Student: The target is a CHRD domain-containing protein from Pseudomonadota.

Target sequence: MQSRAVSHLMTRLVLVGGALFFSITAHAGEADVVAATATKTGENTYRFDVTVAHDDTGWDHYANVWQVIGPDGAIIGERILAHPHVNEQPFTRSLSGVSIPTDITGVTLRAGDLVHEFGGAELYLELPSEVGQTVTVSD

Starting nanobody, numbered sequentially along the chain: EVQLVESGGGLVQPGGSLRLSCAASGGTGETIMDGWFRQAPGKEREFVAAIYWLVGKIAYADSVKGRFTISADNSKNTAYLQMNSLKPEDTAVYYCAKKEYGSPLDWGQGTLVTVSS

In silico complex, binder last:
């Protein structure tokens, strides 16, 4: 049952004994990054396409942002998710023109909502090294 | 980065009204959301109301629709929550929140509202 604390490991199971009921809807999960693609578009510039999964219920609870995070924890890029996506889950949104210094070789993608902030699944991505190349990661 | 100070909380009888204010200072970016949340003892923080400036949307939790009104005076950098027809269930610490573009969500320290018969 302790593995239930790790939301994205919900197996299969779900179900039984201790992992009950109502709390699932009351604890609509954190916003999870489930896939990300980086494309190198210039010497120091990238486009990101990030796929987020969240149980959006409406304006009172939805995934409202995803971020590109550098190795020191700095926010390198931020994509505002301006409205709920109740019926489009998971969903992908892009951010272009992200400047990343050449000494940074990898970044972390995270997503947030107003209730849980950034408590969901994150993905680490190594950046493509050549202009025009893409790198894709997924859970 | 943005400092938020709530005021206007207090003790009120059921059916009464209160008006909360949230004064903001220190912000340097464009505000994209002003909001109010609340937390009753022993419960999780819950959404109350928000203005979503990018899309021109105002939203309320179902439990407060028709009784509460969120507004803002941008010349005073202040958001408000008018609370009418208050019920004991509205008893909570009320927090304002602000999201500026490119920054994390900022929170106030809270103001207590007690609705008691």

Tutor: Every structure and outcome here comes from a computer prediction, with nothing measured in the lab.

Student: What happens with Val55Ile + Lys99Arg? The binder's Val55, in CDR2, rests against target Trp59 and His83, and its Lys99, in CDR3, forms a salt bridge with target Glu78.

Tutor: This mutant is predicted to bind worse than the start, and it has no reliable placement on the target. Both substitutions keep their chemical character, so the extra bulk may matter, but neither can be singled out.

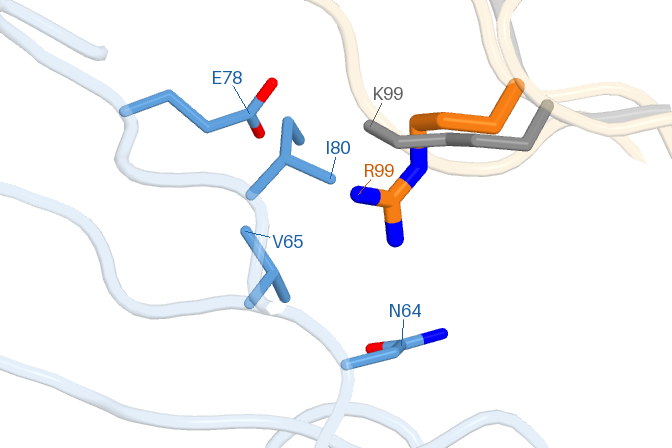
Lys99Arg near target Glu78 and Ile80, with the old side chain gray, the new one orange and target residues blue. Throughout, dashed lines are the polar contacts of just the one model drawn; only those that persist from model to model count as bonds in the text.

Student: What about Tyr52Gly? This CDR2 tyrosine lies against target Trp59, Tyr62 and Leu114, and hydrogen-bonds to the Trp59 backbone.

Tutor: It is a predicted loss against the start, and the binding geometry becomes uncertain. Glycine has no side chain, so it probably leaves this hydrophobic patch uncovered.

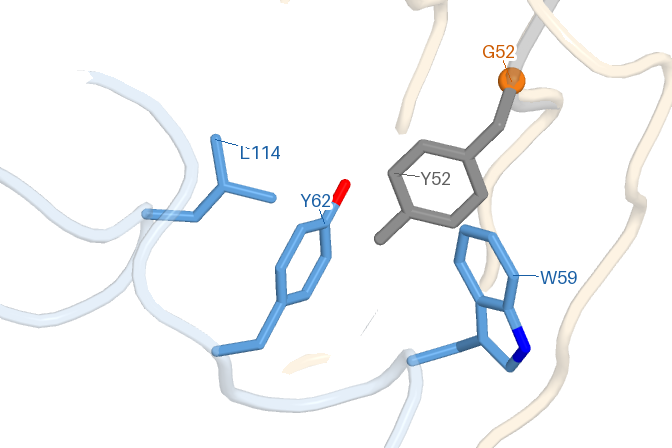
Tyr52Gly laid onto the earlier pose, beside target Trp59, Tyr62 and Leu114.

Student: And Gly29Ser + Met33Phe + Glu100Gln + Tyr101Ile? In CDR1, Met33 touches target Leu114, and in CDR3, Tyr101 touches target Ile80. The binder's Gly29 and Glu100 have no consistent partner.

Tutor: The set is predicted to be deleterious, so the starting design stays. With no dependable complex to inspect, losing the ring at 101 is only one possible cause.

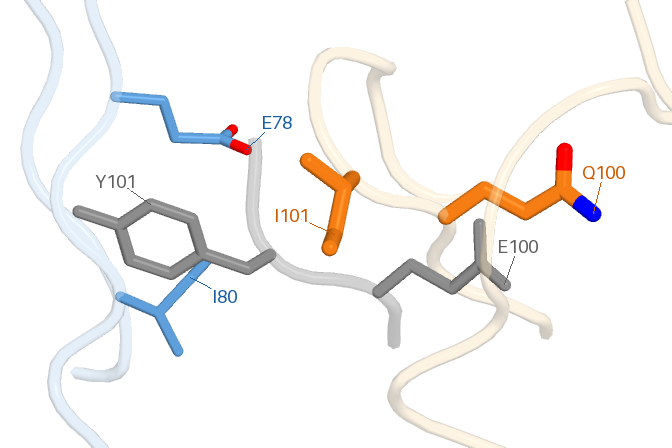
Tyr101Ile and Glu100Gln with target Glu78 and Ile80.

Student: How does Lys57Gly + Gly102Arg fare? Lys57 in CDR2 leans on target Trp59, and Gly102 in CDR3 hydrogen-bonds through its backbone to target Glu78.

Tutor: Predicted binding is worse than for the start, and the mutant cannot be placed with confidence. An arginine near a glutamate looks attractive, but proximity doesn't guarantee a salt bridge. Removing the side chain at 57 may also cost packing.

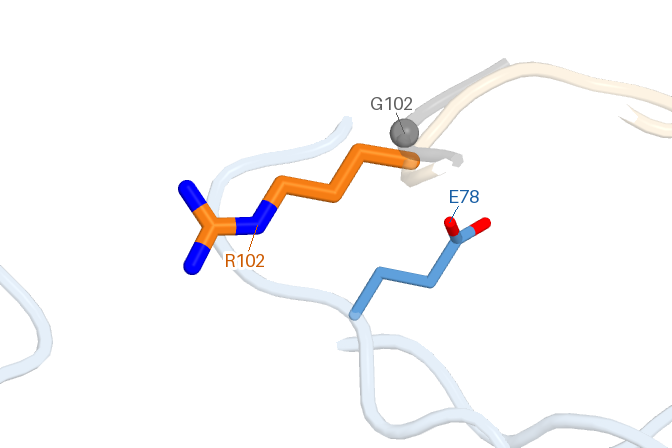
Gly102Arg superimposed on the earlier pose, near target Glu78.

Student: What of Ile32Tyr + Tyr52Asn + Ser103Arg + Pro104Tyr? Ile32 in CDR1 meets target Ile80, and Tyr52 covers the patch around target Trp59. In CDR3, Ser103 grazes target Glu78 and Pro104 makes no lasting contact.

Tutor: Together they give a predicted loss relative to the start, with no trustworthy arrangement of the two proteins. A small, polar asparagine is plausibly a poor replacement for the ring at 52, though the other substitutions could contribute.

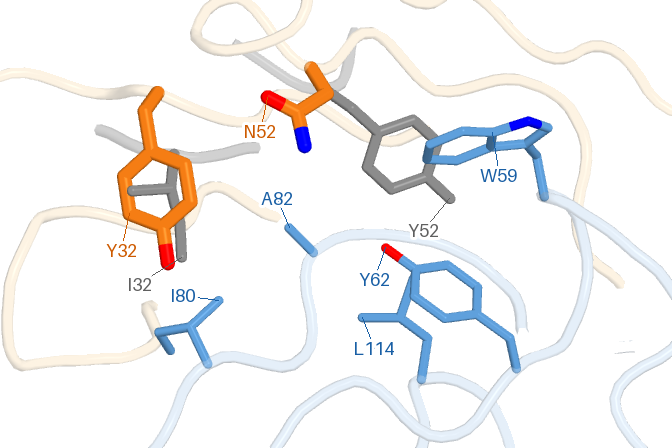
Tyr52Asn and Ile32Tyr laid onto the earlier pose, with target Trp59, Tyr62, Ile80 and Leu114.

Student: What does Gly102Phe do alone? That is the glycine whose backbone bonds to target Glu78.

Tutor: It is predicted to bind better and becomes the best design so far. Phe102 keeps the backbone hydrogen bond and adds packing against target Ile75, Gly77 and Glu78. The likely benefit is that its ring covers surface a glycine cannot reach, with the target's own glycine leaving room for a close approach.

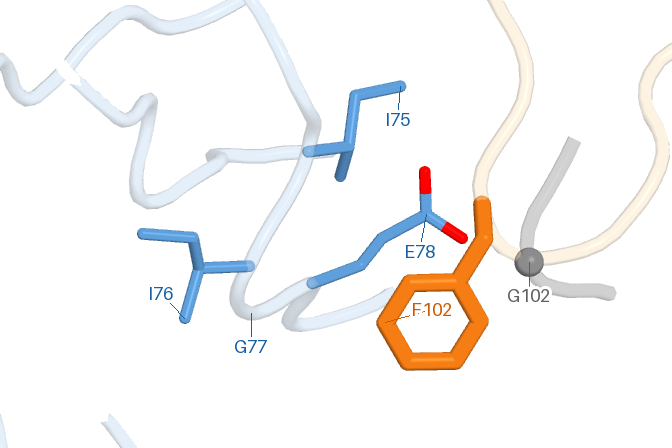
Gly102Phe beside target Ile75, Ile76, Gly77 and Glu78.

Student: With Phe102 carried forward, what about Leu54Tyr + Tyr101Gly? Leu54 in CDR2 and Tyr101 in CDR3 both contact target Ile80.

Tutor: That is a large predicted loss, and no convincing binding mode remains. One neighbor of target Ile80 grows while another loses its side chain, so crowding, lost packing or both could be responsible.

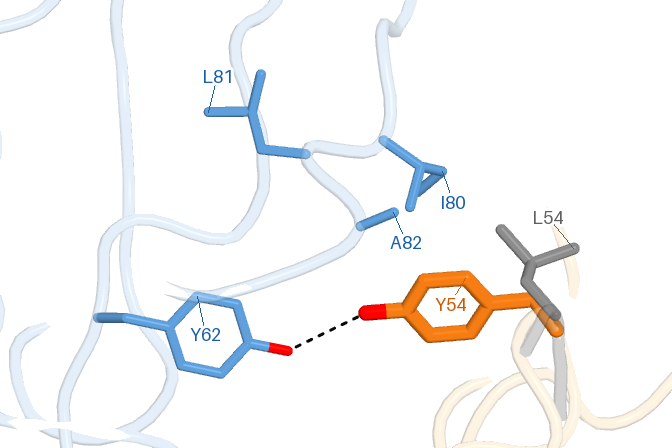
Leu54Tyr among target Tyr62, Ile80, Leu81 and Ala82.

Student: And Lys99Pro, at the lysine that pairs with target Glu78?

Tutor: This one is predicted to bind far worse than the best design so far. Its placement is unresolved, but proline cannot form the salt bridge, and its constrained backbone may also distort CDR3.

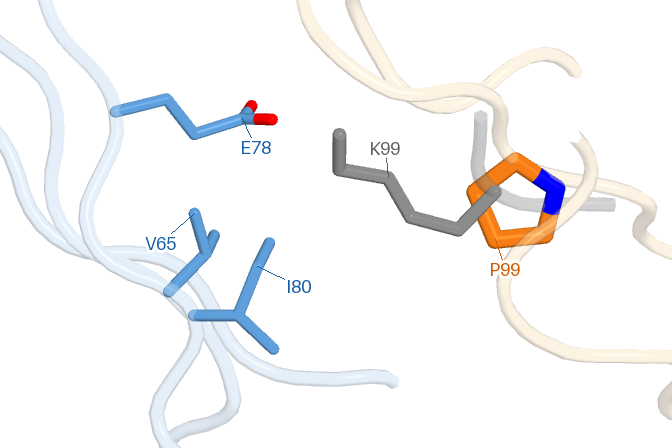
Lys99Pro overlaid on the earlier pose, near target Val65, Glu78 and Ile80.

Student: How about Lys99Asp, at the same salt bridge?

Tutor: It is predicted to be strongly deleterious, again without a reliable complex. Aspartate would put a negative charge near target Glu78. These single substitutions suggest that the lysine's charge pairing matters. The earlier arginine mutant hints that shape matters too, although it also changed position 55.

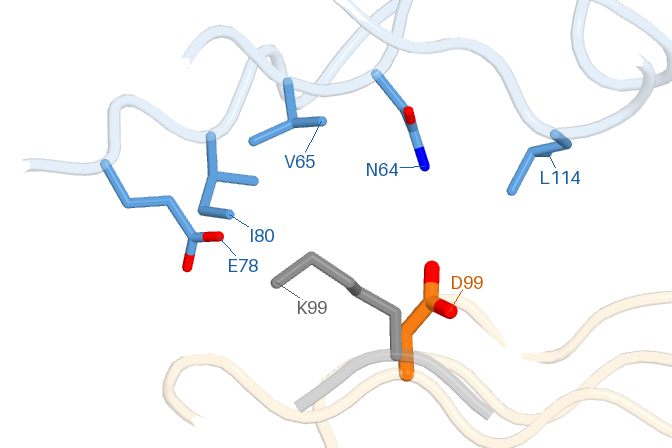
Lys99Asp laid onto the earlier pose, near target Asn64, Glu78 and Ile80.

Student: What comes of Tyr52Trp + Glu100Asp + Ser103Gly + Leu105Val? Tyr52 sits on target Trp59, Tyr62 and Leu114. Glu100 now brushes target Glu78, Ser103 skims target Gln67, Ile75 and Glu78, and Leu105 in CDR3 rests on target Leu114 and Glu117.

Tutor: The prediction is much worse binding, with the new contacts too uncertain to describe. Tryptophan may be too large for the space at 52, but the CDR3 substitutions could equally be at fault.

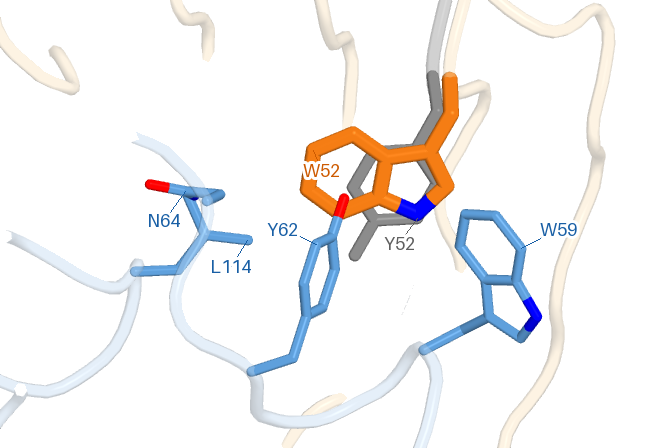
Tyr52Trp with target Trp59, Tyr62, Asn64 and Leu114.

Student: And Leu105Ile by itself, where the leucine touches target Leu114 and Glu117?

Tutor: It is predicted to be about neutral and isn't kept. Ile105 still meets target Leu114 but no longer Glu117, which suggests that a hydrocarbon contact with that glutamate adds little.

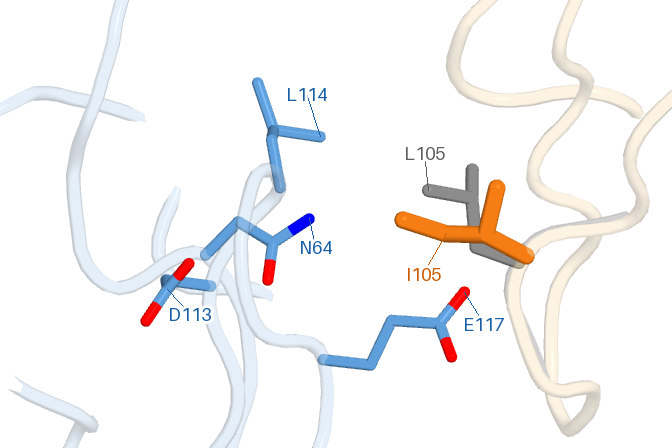
Leu105Ile near target Asp113, Leu114 and Glu117.

Student: What about Met33Phe + Tyr52Phe + Ser103Arg + Leu105Arg? Met33 now only grazes target Leu114, and Tyr52 has its packing and its bond to the target's Trp59 backbone. Ser103 lightly touches target Gln67, Ile75 and Glu78, while Leu105 lies on target Leu114 and Glu117.

Tutor: This brings a large predicted gain, and all four substitutions enter the best design so far. Arg105 forms a salt bridge with target Glu117 and a hydrogen bond to the target's Leu114 backbone. The binder's Phe33 packs against that leucine, as its framework Phe47 now does too. Phe52 loses the hydrogen bond but stays on target Trp59, Tyr62 and Leu114, and Arg103 just brushes target Ile75.

The new charge pair and fuller packing around the leucine are plausible causes, though no mutant isolates them. Met33Phe and Ser103Arg each appeared earlier in a predicted loss, so a group's result need not apply to each member.

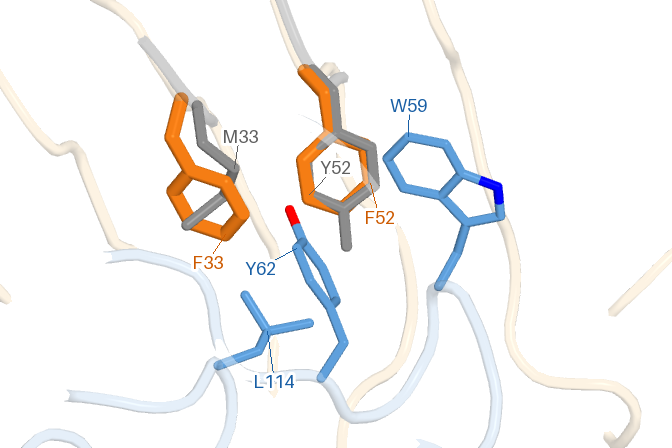
Tyr52Phe and Met33Phe beside target Trp59, Tyr62 and Leu114.

Student: From there, what does Glu100Val + Phe102Tyr do? Glu100 has only a glancing contact with target Glu78, while Phe102 covers target Ile75, Gly77 and Glu78 and bonds to the last through its backbone.

Tutor: The pair is predicted to be beneficial, and both are carried forward. Tyr102 retains those contacts, reaches target Ile76 and adds a hydrogen bond to the target's Glu78 backbone. Val100 remains marginal to the interface. The tyrosine's contacts may explain the gain, but so may removing a negative charge near target Glu78.

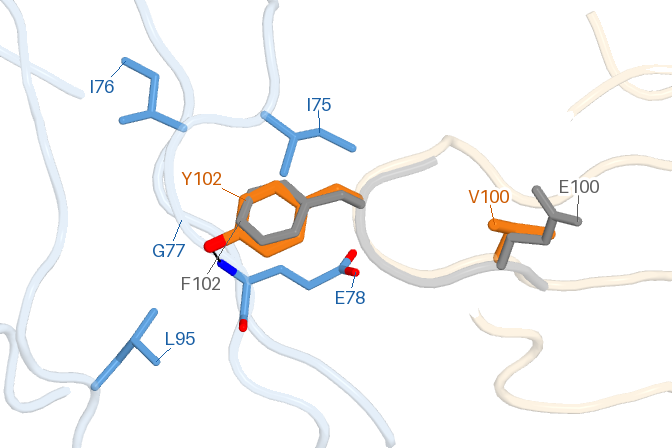
Phe102Tyr and Glu100Val with target Ile75, Ile76, Gly77 and Glu78.

Student: How does Phe52Leu + Lys99Arg + Val100His + Arg103Ile compare? Phe52 contacts target Trp59, Tyr62 and Leu114, and Lys99 pairs with target Glu78. Val100 and Arg103 skim that glutamate, and Arg103 also skims target Ile75.

Tutor: It is predicted to bind far worse than the best design so far, with no well-defined pose. That fits a preference for a six-membered ring at 52 and lysine at 99, without establishing either as the cause.

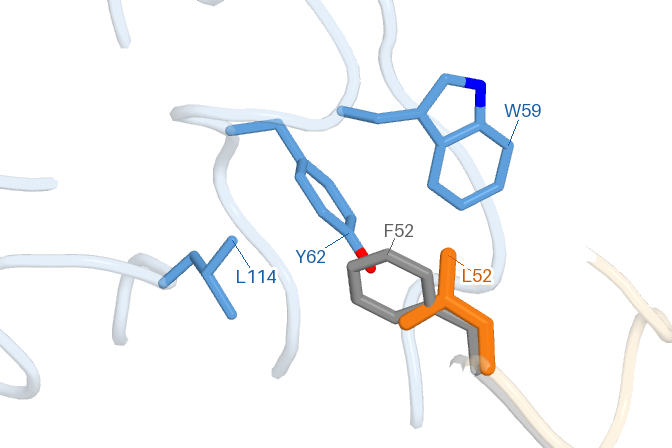
Phe52Leu superimposed on the earlier pose, with target Trp59, Tyr62 and Leu114.

Student: And Phe33Ile + Tyr101Pro? Phe33 presses on target Leu114. Tyr101 lies against target Glu78 and Ile80, and now hydrogen-bonds to the Glu78 backbone.

Tutor: The predicted loss is large. The binder shifts, leaving Ile33 scarcely in contact with target Leu114 and Pro101 only grazing target Glu78. The binder's Tyr102 also loses its packing with target Ile76 and its bond to the Glu78 backbone. Both aromatic rings may help seat the binder, and proline may reshape the loop, but these effects can't be separated.

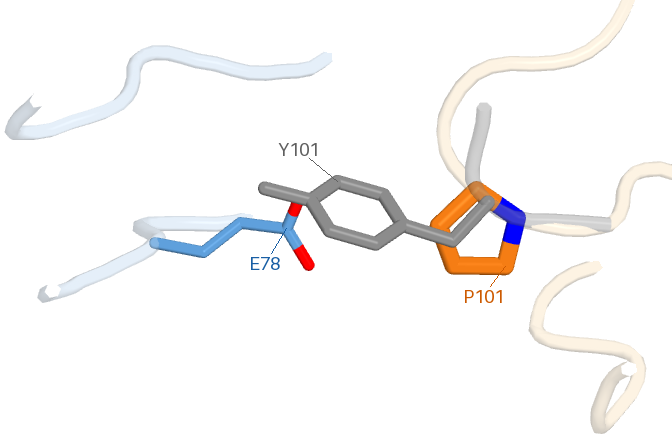
Tyr101Pro near target Glu78, with the old binder laid onto the new pose.

Student: What about Ala59Val? The binder's Ala59, in CDR2, sits against the target's Trp59.

Tutor: It is predicted to be strongly deleterious. Val59 still touches the tryptophan, but the binder's Val55 no longer does, and its Tyr101 and Tyr102 both lose their hydrogen bonds to the target's Glu78 backbone. The branched side chain probably needs more room than there is, disturbing the fit as far away as CDR3.

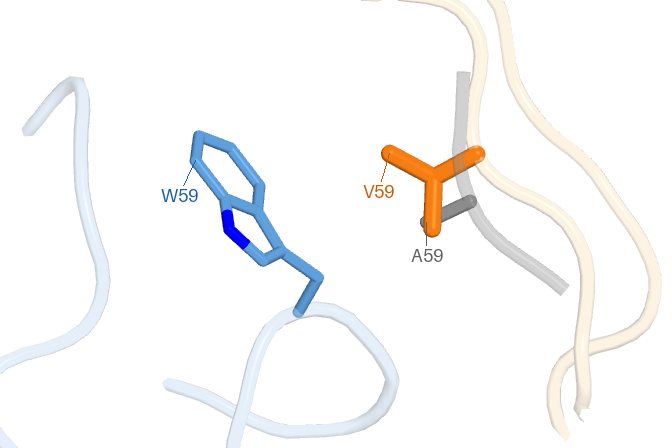
Ala59Val against target Trp59.

Student: And Lys57Thr + Arg105His? Lys57 rests on target Trp59. Arg105 pairs with target Glu117 and now hydrogen-bonds to the backbones of target Asp113 and Leu114.

Tutor: Binding is predicted to be much worse, and the complex is no longer modelled with confidence. Histidine is shorter than arginine and mostly uncharged at neutral pH, so it probably cannot sustain that network. Threonine may also cover less of the tryptophan.

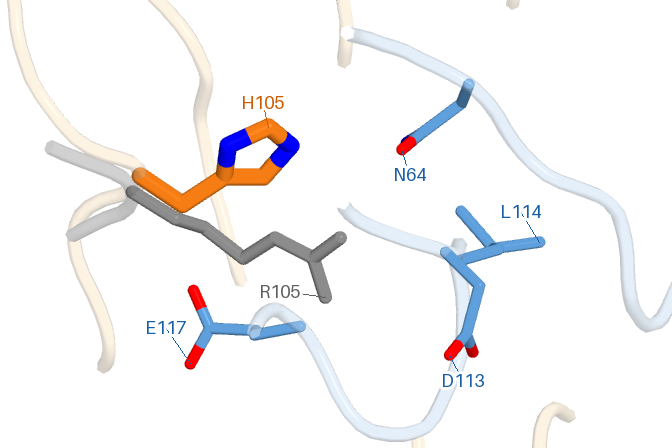
Arg105His laid onto the earlier pose, near target Asp113, Leu114 and Glu117.

Student: Which design is best overall?

Tutor: It carries Met33Phe + Tyr52Phe + Glu100Val + Gly102Tyr + Ser103Arg + Leu105Arg. It is predicted to bind far better than the start, with a confidently modelled interface.

Final sequence: EVQLVESGGGLVQPGGSLRLSCAASGGTGETIFDGWFRQAPGKEREFVAAIFWLVGKIAYADSVKGRFTISADNSKNTAYLQMNSLKPEDTAVYYCAKKVYYRPRDWGQGTLVTVSS

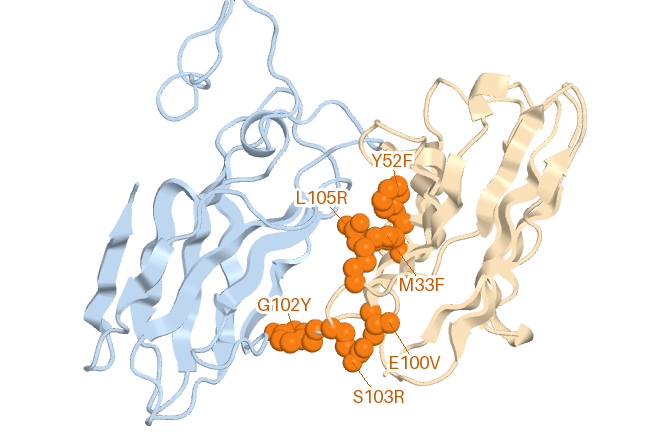
The whole final complex, with the target pale blue, the binder pale orange and side chains that differ from the start as orange spheres.

Student: So what does this target want from a binder?

Tutor: The predictions favor aromatic packing supported by well-placed positive charges. Along the target's stretch from Ile75 to Ile80, they favor tyrosine at binder position 101 and phenylalanine or tyrosine at 102, where Gly102Phe is the only gain traced to a single substitution. The binder's Ile32 and Leu54 also cover target Ile80. For the charges, they favor Lys99 opposite target Glu78 and Arg105 opposite target Glu117.

Around target Trp59, Tyr62 and Leu114, the preferred binder has phenylalanines at 33 and 52, a small alanine at 59 and the long side chain of Lys57. The tyrosine hydroxyl at 52 appears dispensable.

The clearest things to avoid are glycine at 52, valine at 59, and proline or aspartate at 99, each a predicted loss on its own. Removing the ring at 101, shortening Lys57, or putting asparagine, leucine or tryptophan at 52 also looks unfavorable, though that evidence comes only from combined substitutions.